Target, a type II toxin-antitoxin system RelE/ParE family toxin from Lautropia mirabilis: MKRKTLKVVYSQAAVESISDIVSYCRREFGVSVGRRVRAEFDAVRLLLAQFHYLCPTIERGSVYRKFITAGKNTIVYRFDPIGTEDRILIVAVFSAGTNIDYSDIID

Starting nanobody (VHH): EVKLVESGGGLVQPGGSLRLSCAASGSLYDLAIVGWYRQTPGKQRDLVADIIAQTFINYGDSVKGRFTISRDNTKNTVYLQMNSLKPEDTAVYYCYGMDPKENEYWGQGTQVTVSS

Predicted complex (target, then binder):
């Protein structure tokens, strides 16, 4: 049985951030930690494609929502109804412990 | 390809408890969704509980508060703790997994029977 899913698209910045976080974790904490962090990111597509609306907004009234992985990395995304097909746009990813300034995303 | 094997089913009295286990042939990190479904004869498989992206847990309405899903990544095992069992919980319970490419994996099922 397959749930209805939305297409998920990544910004270039999000792709680069994911790659950097996985590489850092592998170098600093070992291959097994790097593998776990990558697996957490790989699963995000399925979660957001099906359940994007259950994650909290980054702030009251924002169109942007966030999901925090088990490894405490933050994924910022939005539902994107503009264009020919509804989709989920992952706009940014921040590593664990980052002091996130959401104003850089919103502008 | 992931292989899922359930265990822990059996006969139990109403009000009793059982713990189901599901051993995965590979790393649970390779599965984006893991969980449990159940089926009674002549009906579709119903969601009992799942874990999505290792952190997002869903329960079927009829089992909320009574059942608990968990996972042990070092043993590559998913658990279903079933408390306060009722006759309507009688079913075949299937372990379920989906990888990030949306391939689905089902166990062979384990029978749970709740009767006096």
């Amino acid at each position: 049985m397959k749930r209805k899913t939305l297409k998920v698209v990544y910004s270039q910045a999000a792709v680069e951030s994911i790659s950097d976080i996985v590489s850092y974790c592998r170098r600093e904490f070992g291959v097994s930690v790097g593998r776990r962090v990558r697996a957490e990111f790989d699963a995000v597509r399925l979660l957001l494609a099906q359940f994007h609306y259950l994650c909290p907004t980054i702030e009251r009234g924002s169109v942007y929502r966030k999901f925090i992985t088990a490894g405490k990395n933050t994924i910022v995304y939005r539902f994107d109804p503009i264009g020919t097909e509804d989709r989920i746009l992952i706009v940014a990813v921040f590593s664990a412990g980052t002091n996130i300034d959401y104003s850089d995303i919103i502008d | 390809e992931v292989k899922l094997v359930e265990s822990g089913g059996g006969l139990v009295q109403p009000g009793g408890s059982l713990r189901l286990s599901c051993a995965a042939s590979g790393s649970l990190y390779d599965l984006a969704i893991v969980g449990w479904y159940r089926q009674t004869p002549g009906k579709q498989r119903d969601l009992v509980a799942d874990i999505i992206a290792q952190t997002f847990i869903n329960y079927g309405d009829s089992v909320k508060g009574r059942f608990t899903i968990s996972r042990d990544n070092t043993k590559n095992t998913v658990y279903l703790q079933m408390n306060s069992l009722k006759p309507e919980d009688t079913a075949v319970y299937y372990c379920y997994g989906m990888d990030p490419k949306e391939n689905e994996y089902w166990g062979q099922g384990t029978q749970v029977t709740v009767s006096s």

The site centered on a helical stretch of the target, with charged R36, D42 and R45 alongside nonpolar A43, L46, L47, F51 and L54. The nanobody's CDR1 met target R36 and A43, CDR2 covered target L47, F51 and L54, and CDR3 lay against target D42, R45 and L46. Numbering is sequential along each chain rather than by an antibody scheme, and all mutations are in the nanobody. Every structure and binding effect here was computed, and none was measured.

The first variant was M98L, in CDR3, where the methionine only grazed target L46. For binding, the mutation was predicted to be inconsequential, and the starting design remained the current lead. Leucine grazed L46 too, so the two similarly sized nonpolar side chains were probably interchangeable here.

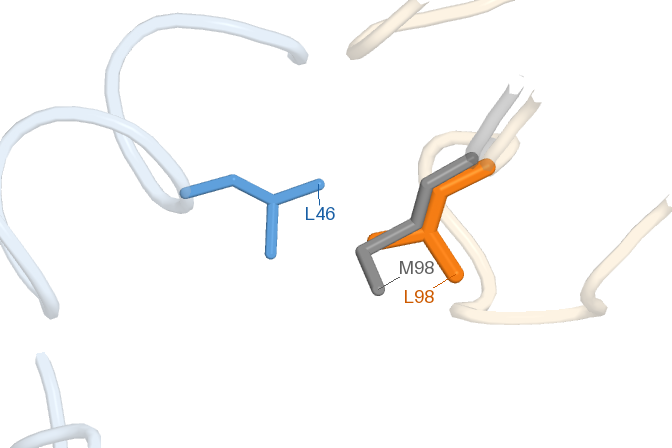
M98L beside target L46, with the old side chain in gray, the new one in orange and target residues in blue. These views use one predicted model apiece and draw its polar contacts as dashes; only those that persist from model to model count as bonds in the text.

Q54A shortened a CDR2 glutamine that lightly touched target E40. Predicted binding was weaker than for the current lead. The variant could not be placed reliably on the target, and so faint an original contact did little to explain the loss.

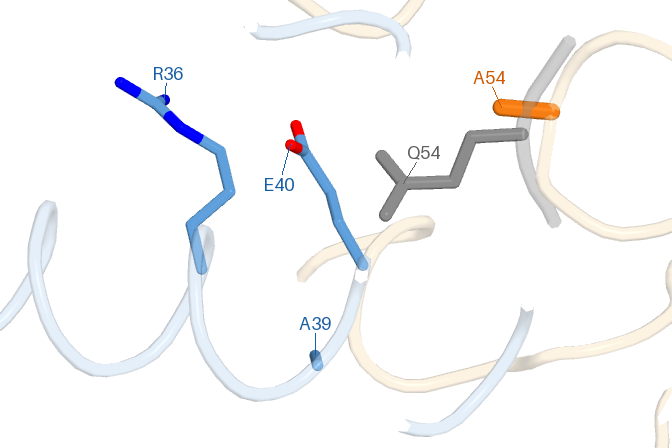
Q54A with target R36, A39 and E40.

P100K replaced a CDR3 proline that rested against target D42 and hydrogen-bonded through its backbone to target R45. The computed verdict was impaired binding. No trustworthy complex emerged. Lysine might have paired with D42, but its long side chain may not have fitted so close to the helix.

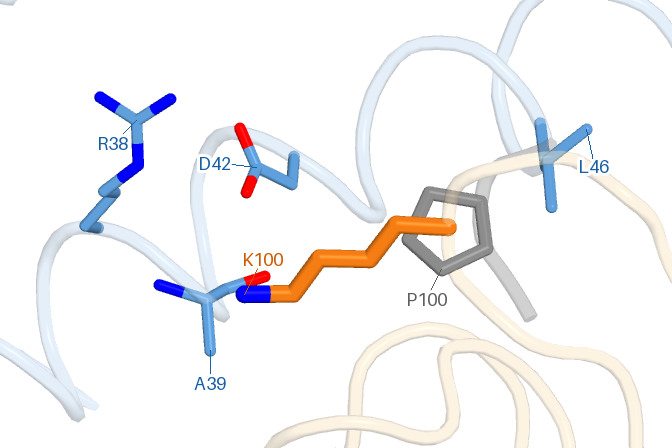
P100K, laid onto the earlier design's pose, with target R38, A39, D42 and L46.

P100F put an aromatic ring at the same position, next to target D42 and R45. Against the current lead, the predicted outcome was a loss. The binding mode was again uncertain. With both a charged and a nonpolar large residue faring poorly, bulk looked like the shared problem.

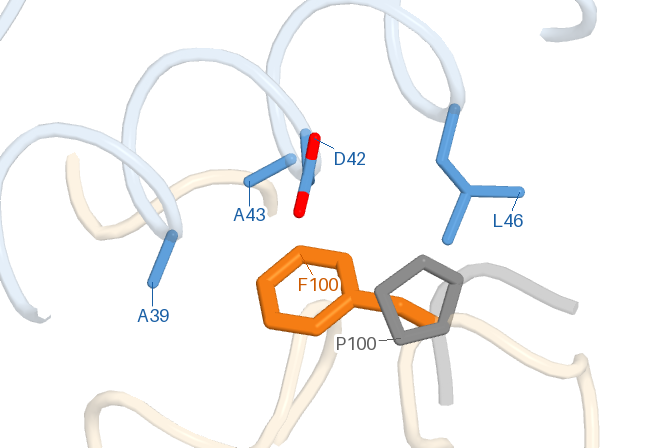
P100F with target A39, D42, A43 and L46.

E102D shortened the CDR3 glutamate that formed a salt bridge with target R45 and leaned on target L46. Modelled binding was diminished, and no dependable pose was found. Aspartate keeps the charge but is a methylene shorter, which suggested that reach mattered as well.

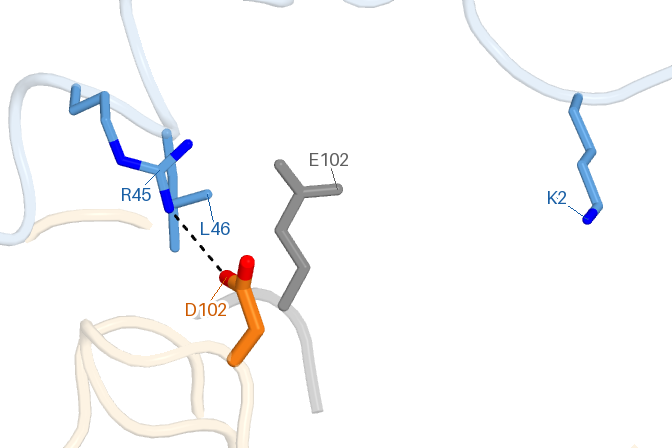
E102D with target K2, R45 and L46.

A53S added a hydroxyl to a CDR2 alanine nestled against target A43 and L47. The mutation was predicted to harm binding, and the variant's placement was uncertain. A hydroxyl is costly to bury without a hydrogen-bond partner, and this nonpolar patch may have offered none.

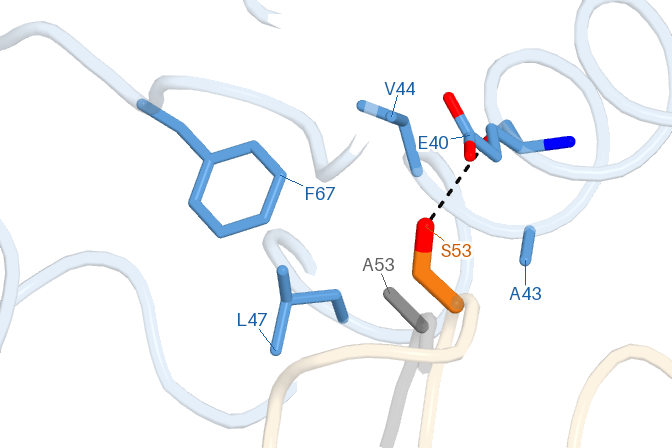
A53S with target E40, A43, V44, L47 and F67.

A32L enlarged a CDR1 alanine that sat against target A43. Computed binding strength fell below that of the current lead. No convincing pose resulted, perhaps because two facing alanines left too little room for a leucine.

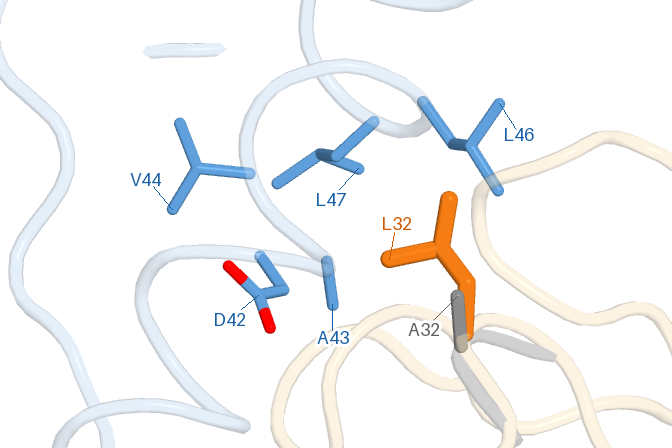
A32L, laid onto the earlier design's pose, with target D42, A43, V44, L46 and L47.

P100A exchanged the proline beside target D42 and R45 for alanine. The predicted verdict was an improvement, and this variant became the current lead. Alanine kept both the D42 contact and the backbone hydrogen bond to R45, so the contacts alone did not explain the gain. Unlike lysine and phenylalanine it is small, and it may have let the loop settle more freely than proline did.

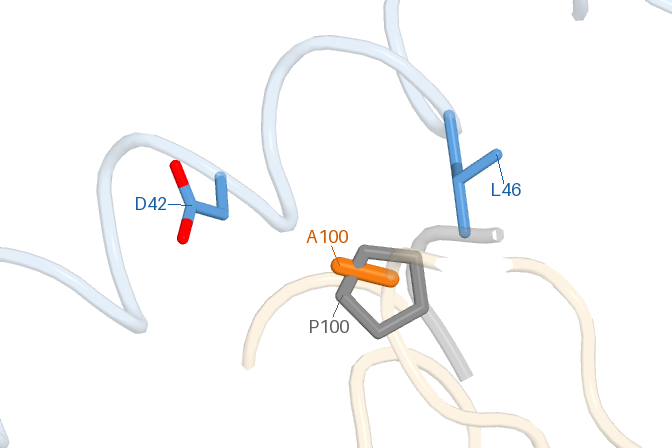
P100A with target D42 and L46.

I52L, made on the P100A design, moved the branch point of a CDR2 side chain that lay against target L47 and F51. The modelled outcome was a wash, and the mutation was not kept. Leucine touched the same residues, while nanobody A53 picked up target V44. Either isomer apparently suited the patch in this background.

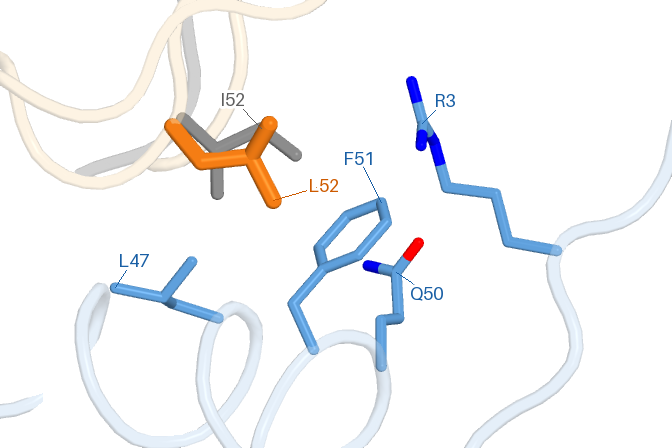
I52L with target R3, L47, Q50 and F51.

N58R replaced a CDR2 asparagine in contact with target F51. Predicted binding was enhanced, and the mutation joined P100A in the current lead. Arginine kept the F51 contact despite bringing its positive charge near target R3. Elsewhere, nanobody A53 gained target V44 and nanobody F56 left target F51. Arginine's long chain and flat guanidinium group can lie well against an aromatic ring, which may have outweighed the repulsion.

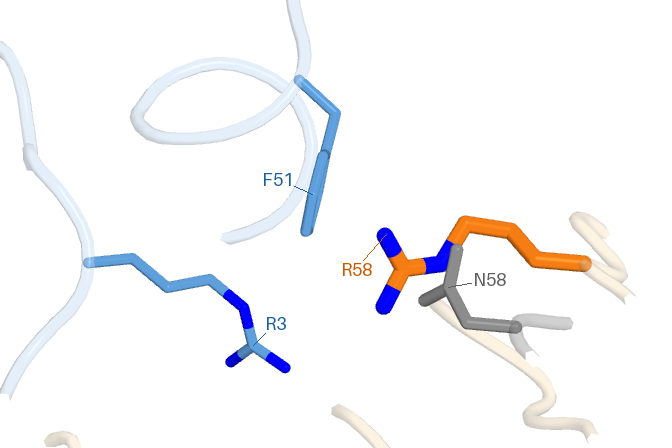
N58R with target R3 and F51.

I52L was tried again with R58 present, the isoleucine still touching target L47 and F51. This time it was predicted to benefit binding and was carried forward. Leucine met the same target residues, and nanobody F56 lost its contact with target L47. The contacts gave no clear reason for the gain, but R58 shared target F51 with position 52 and may have changed which shape fitted best.

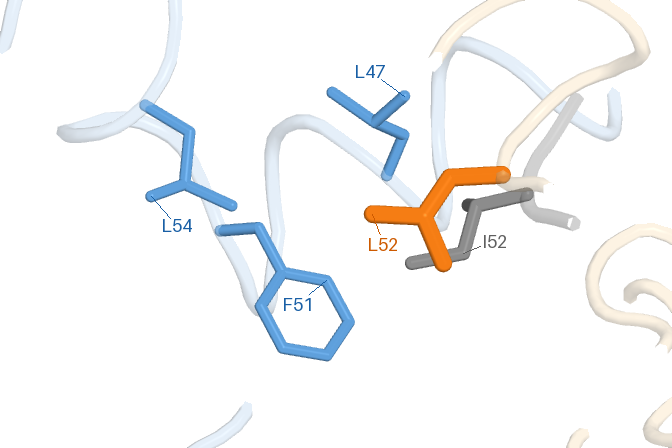
I52L with target L47, F51 and L54.

F56I replaced a CDR2 phenylalanine that by then rested on target L54 and F67. Binding was predicted to be stronger than for the current lead, so I56 was kept along with A100, R58 and L52. Isoleucine held on to target F67 and traded L54 for L47, while nanobody A53 lost target A43 and V44. The smaller, branched side chain may have fitted the repacked nonpolar patch better than a ring.

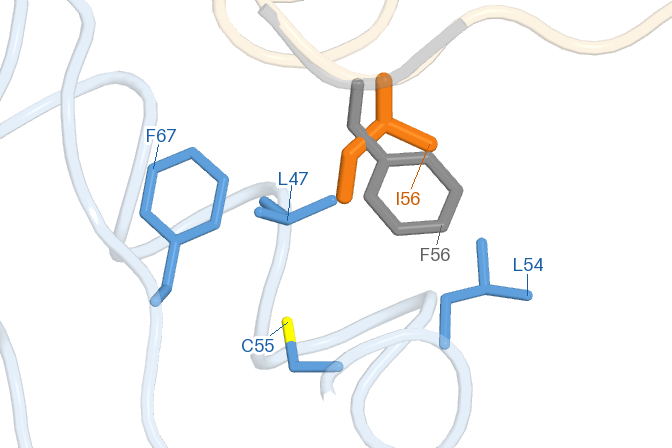
F56I with target L47, L54, C55 and F67.

D99L removed the charge from a CDR3 aspartate that only brushed target L46. The computed verdict was a severe impairment. Leucine found no lasting partner on the target, and nanobody E102 lost the hydrogen bond and packing it had by then formed with target T5. The aspartate may have helped shape CDR3, since its own contact seemed too slight to account for the drop.

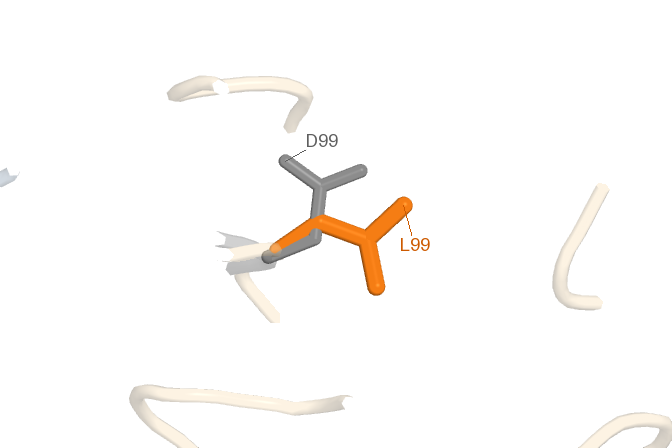
D99L, with the old binder laid onto the new pose and no target residue close enough to be drawn.

R58L put leucine in place of the arginine lying against target F51 and near target R3. Relative to the current lead, the predicted outcome was a loss. Leucine touched target L54 instead of F51, and nanobody E102 again came away from target T5. Relieving the like-charge pairing apparently did not make up for giving up the aromatic contact.

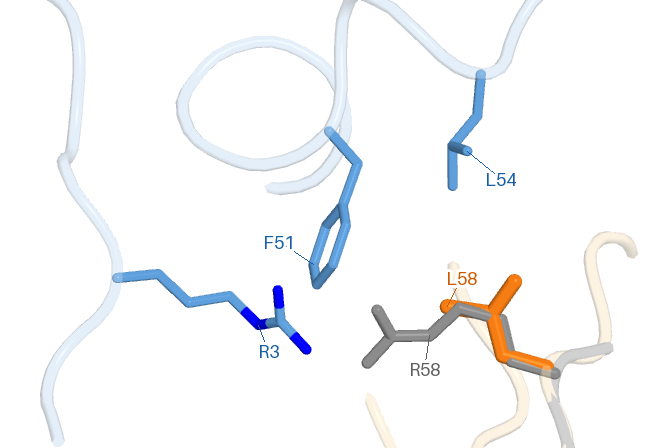
R58L with target R3, F51 and L54.

R58N restored the original asparagine at that position by target F51 and R3. Modelled binding was greatly diminished. Asparagine had reached F51 earlier but now made no consistent target contact, and nanobody E102 lost its packing against target T5. With L52 and I56 in place, the interface seemed to depend on arginine's length.

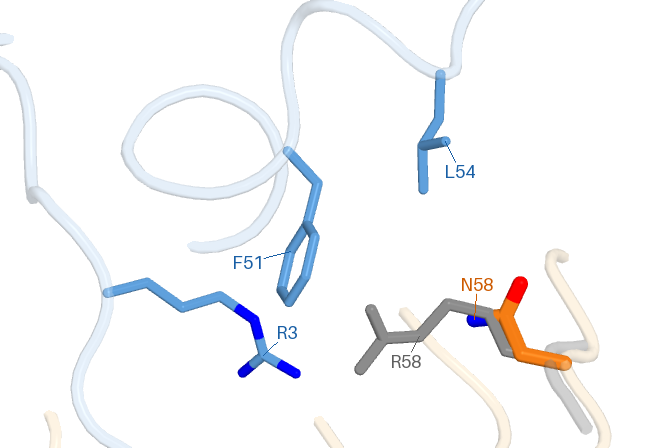
R58N with target R3, F51 and L54.

Y29S removed a CDR1 ring that lay against target R36 and hydrogen-bonded to it. The mutation was predicted to be very harmful to binding. Serine merely skimmed target A39. Nanobody A53 regained target A43, but nanobody Q54 lost target A70, and the hydrogen bonds from nanobody A100 to target R45 and from nanobody E102 to target T5 disappeared. Changes across all the CDRs suggested that the tyrosine anchored the whole pose.

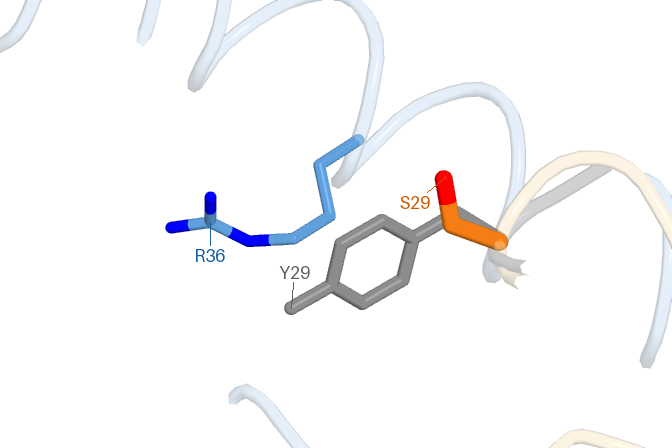
Y29S with target R36.

R58E reversed the charge of the arginine that sat on target F51, close to the positive target R3. Predicted binding was far weaker than for the current lead. Glutamate made only glancing contact with target R3, F51 and L54, and formed no salt bridge. Nanobody Y37 gained target M1 and nanobody A53 regained target A43, while nanobody E102 lost target T5. As with leucine and asparagine, close contact with F51 was missing, and it probably mattered more than matching charges.

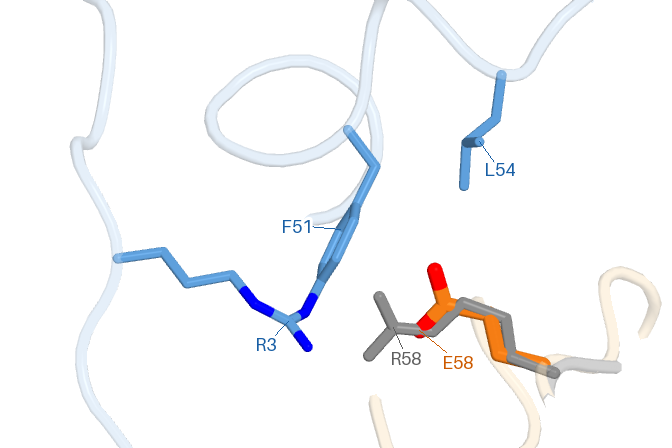
R58E with target R3, F51 and L54.

The best design carried I52L, F56I, N58R and P100A. It was predicted to bind far better than the starting nanobody, with a confidently modelled interface.

Final sequence: EVKLVESGGGLVQPGGSLRLSCAASGSLYDLAIVGWYRQTPGKQRDLVADILAQTIIRYGDSVKGRFTISRDNTKNTVYLQMNSLKPEDTAVYYCYGMDAKENEYWGQGTQVTVSS

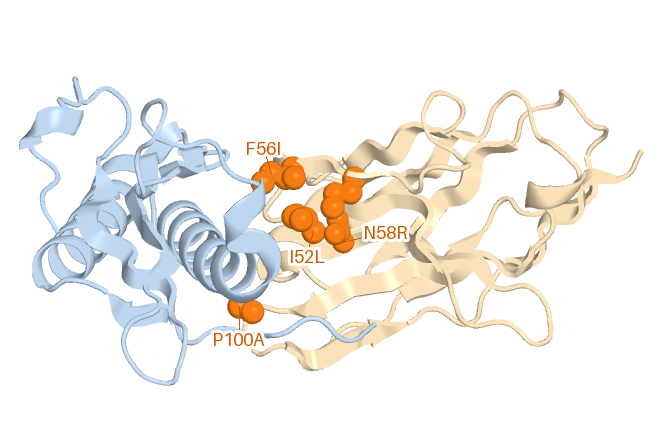
The whole final complex, with the target in pale blue, the nanobody in pale orange and the side chains that differ from the start as orange spheres.

Overall, the predictions favored a nanobody that covered the target's nonpolar L47, F51 and F67 with branched aliphatic residues: isoleucine at 56 and, once R58 was present, leucine at 52. At 58 they favored arginine against target F51, even with target R3 nearby. At the charged parts of the site, they favored tyrosine at 29 against target R36, and a full-length glutamate at 102 reaching target R45 and T5. Alanine was preferred at the apparently tight positions 32, 53 and 100, with the backbone of 100 bonding to target R45.

The predictions disfavored bulk at 32 or 100, a hydroxyl at 53, shorter side chains at 29, 58 or 102, and a negative charge at 58. Light contact was no guarantee that a residue could be replaced: position 98 accepted leucine, but nanobody Q54 and D99 were both predicted to bind better than the substitutes tried.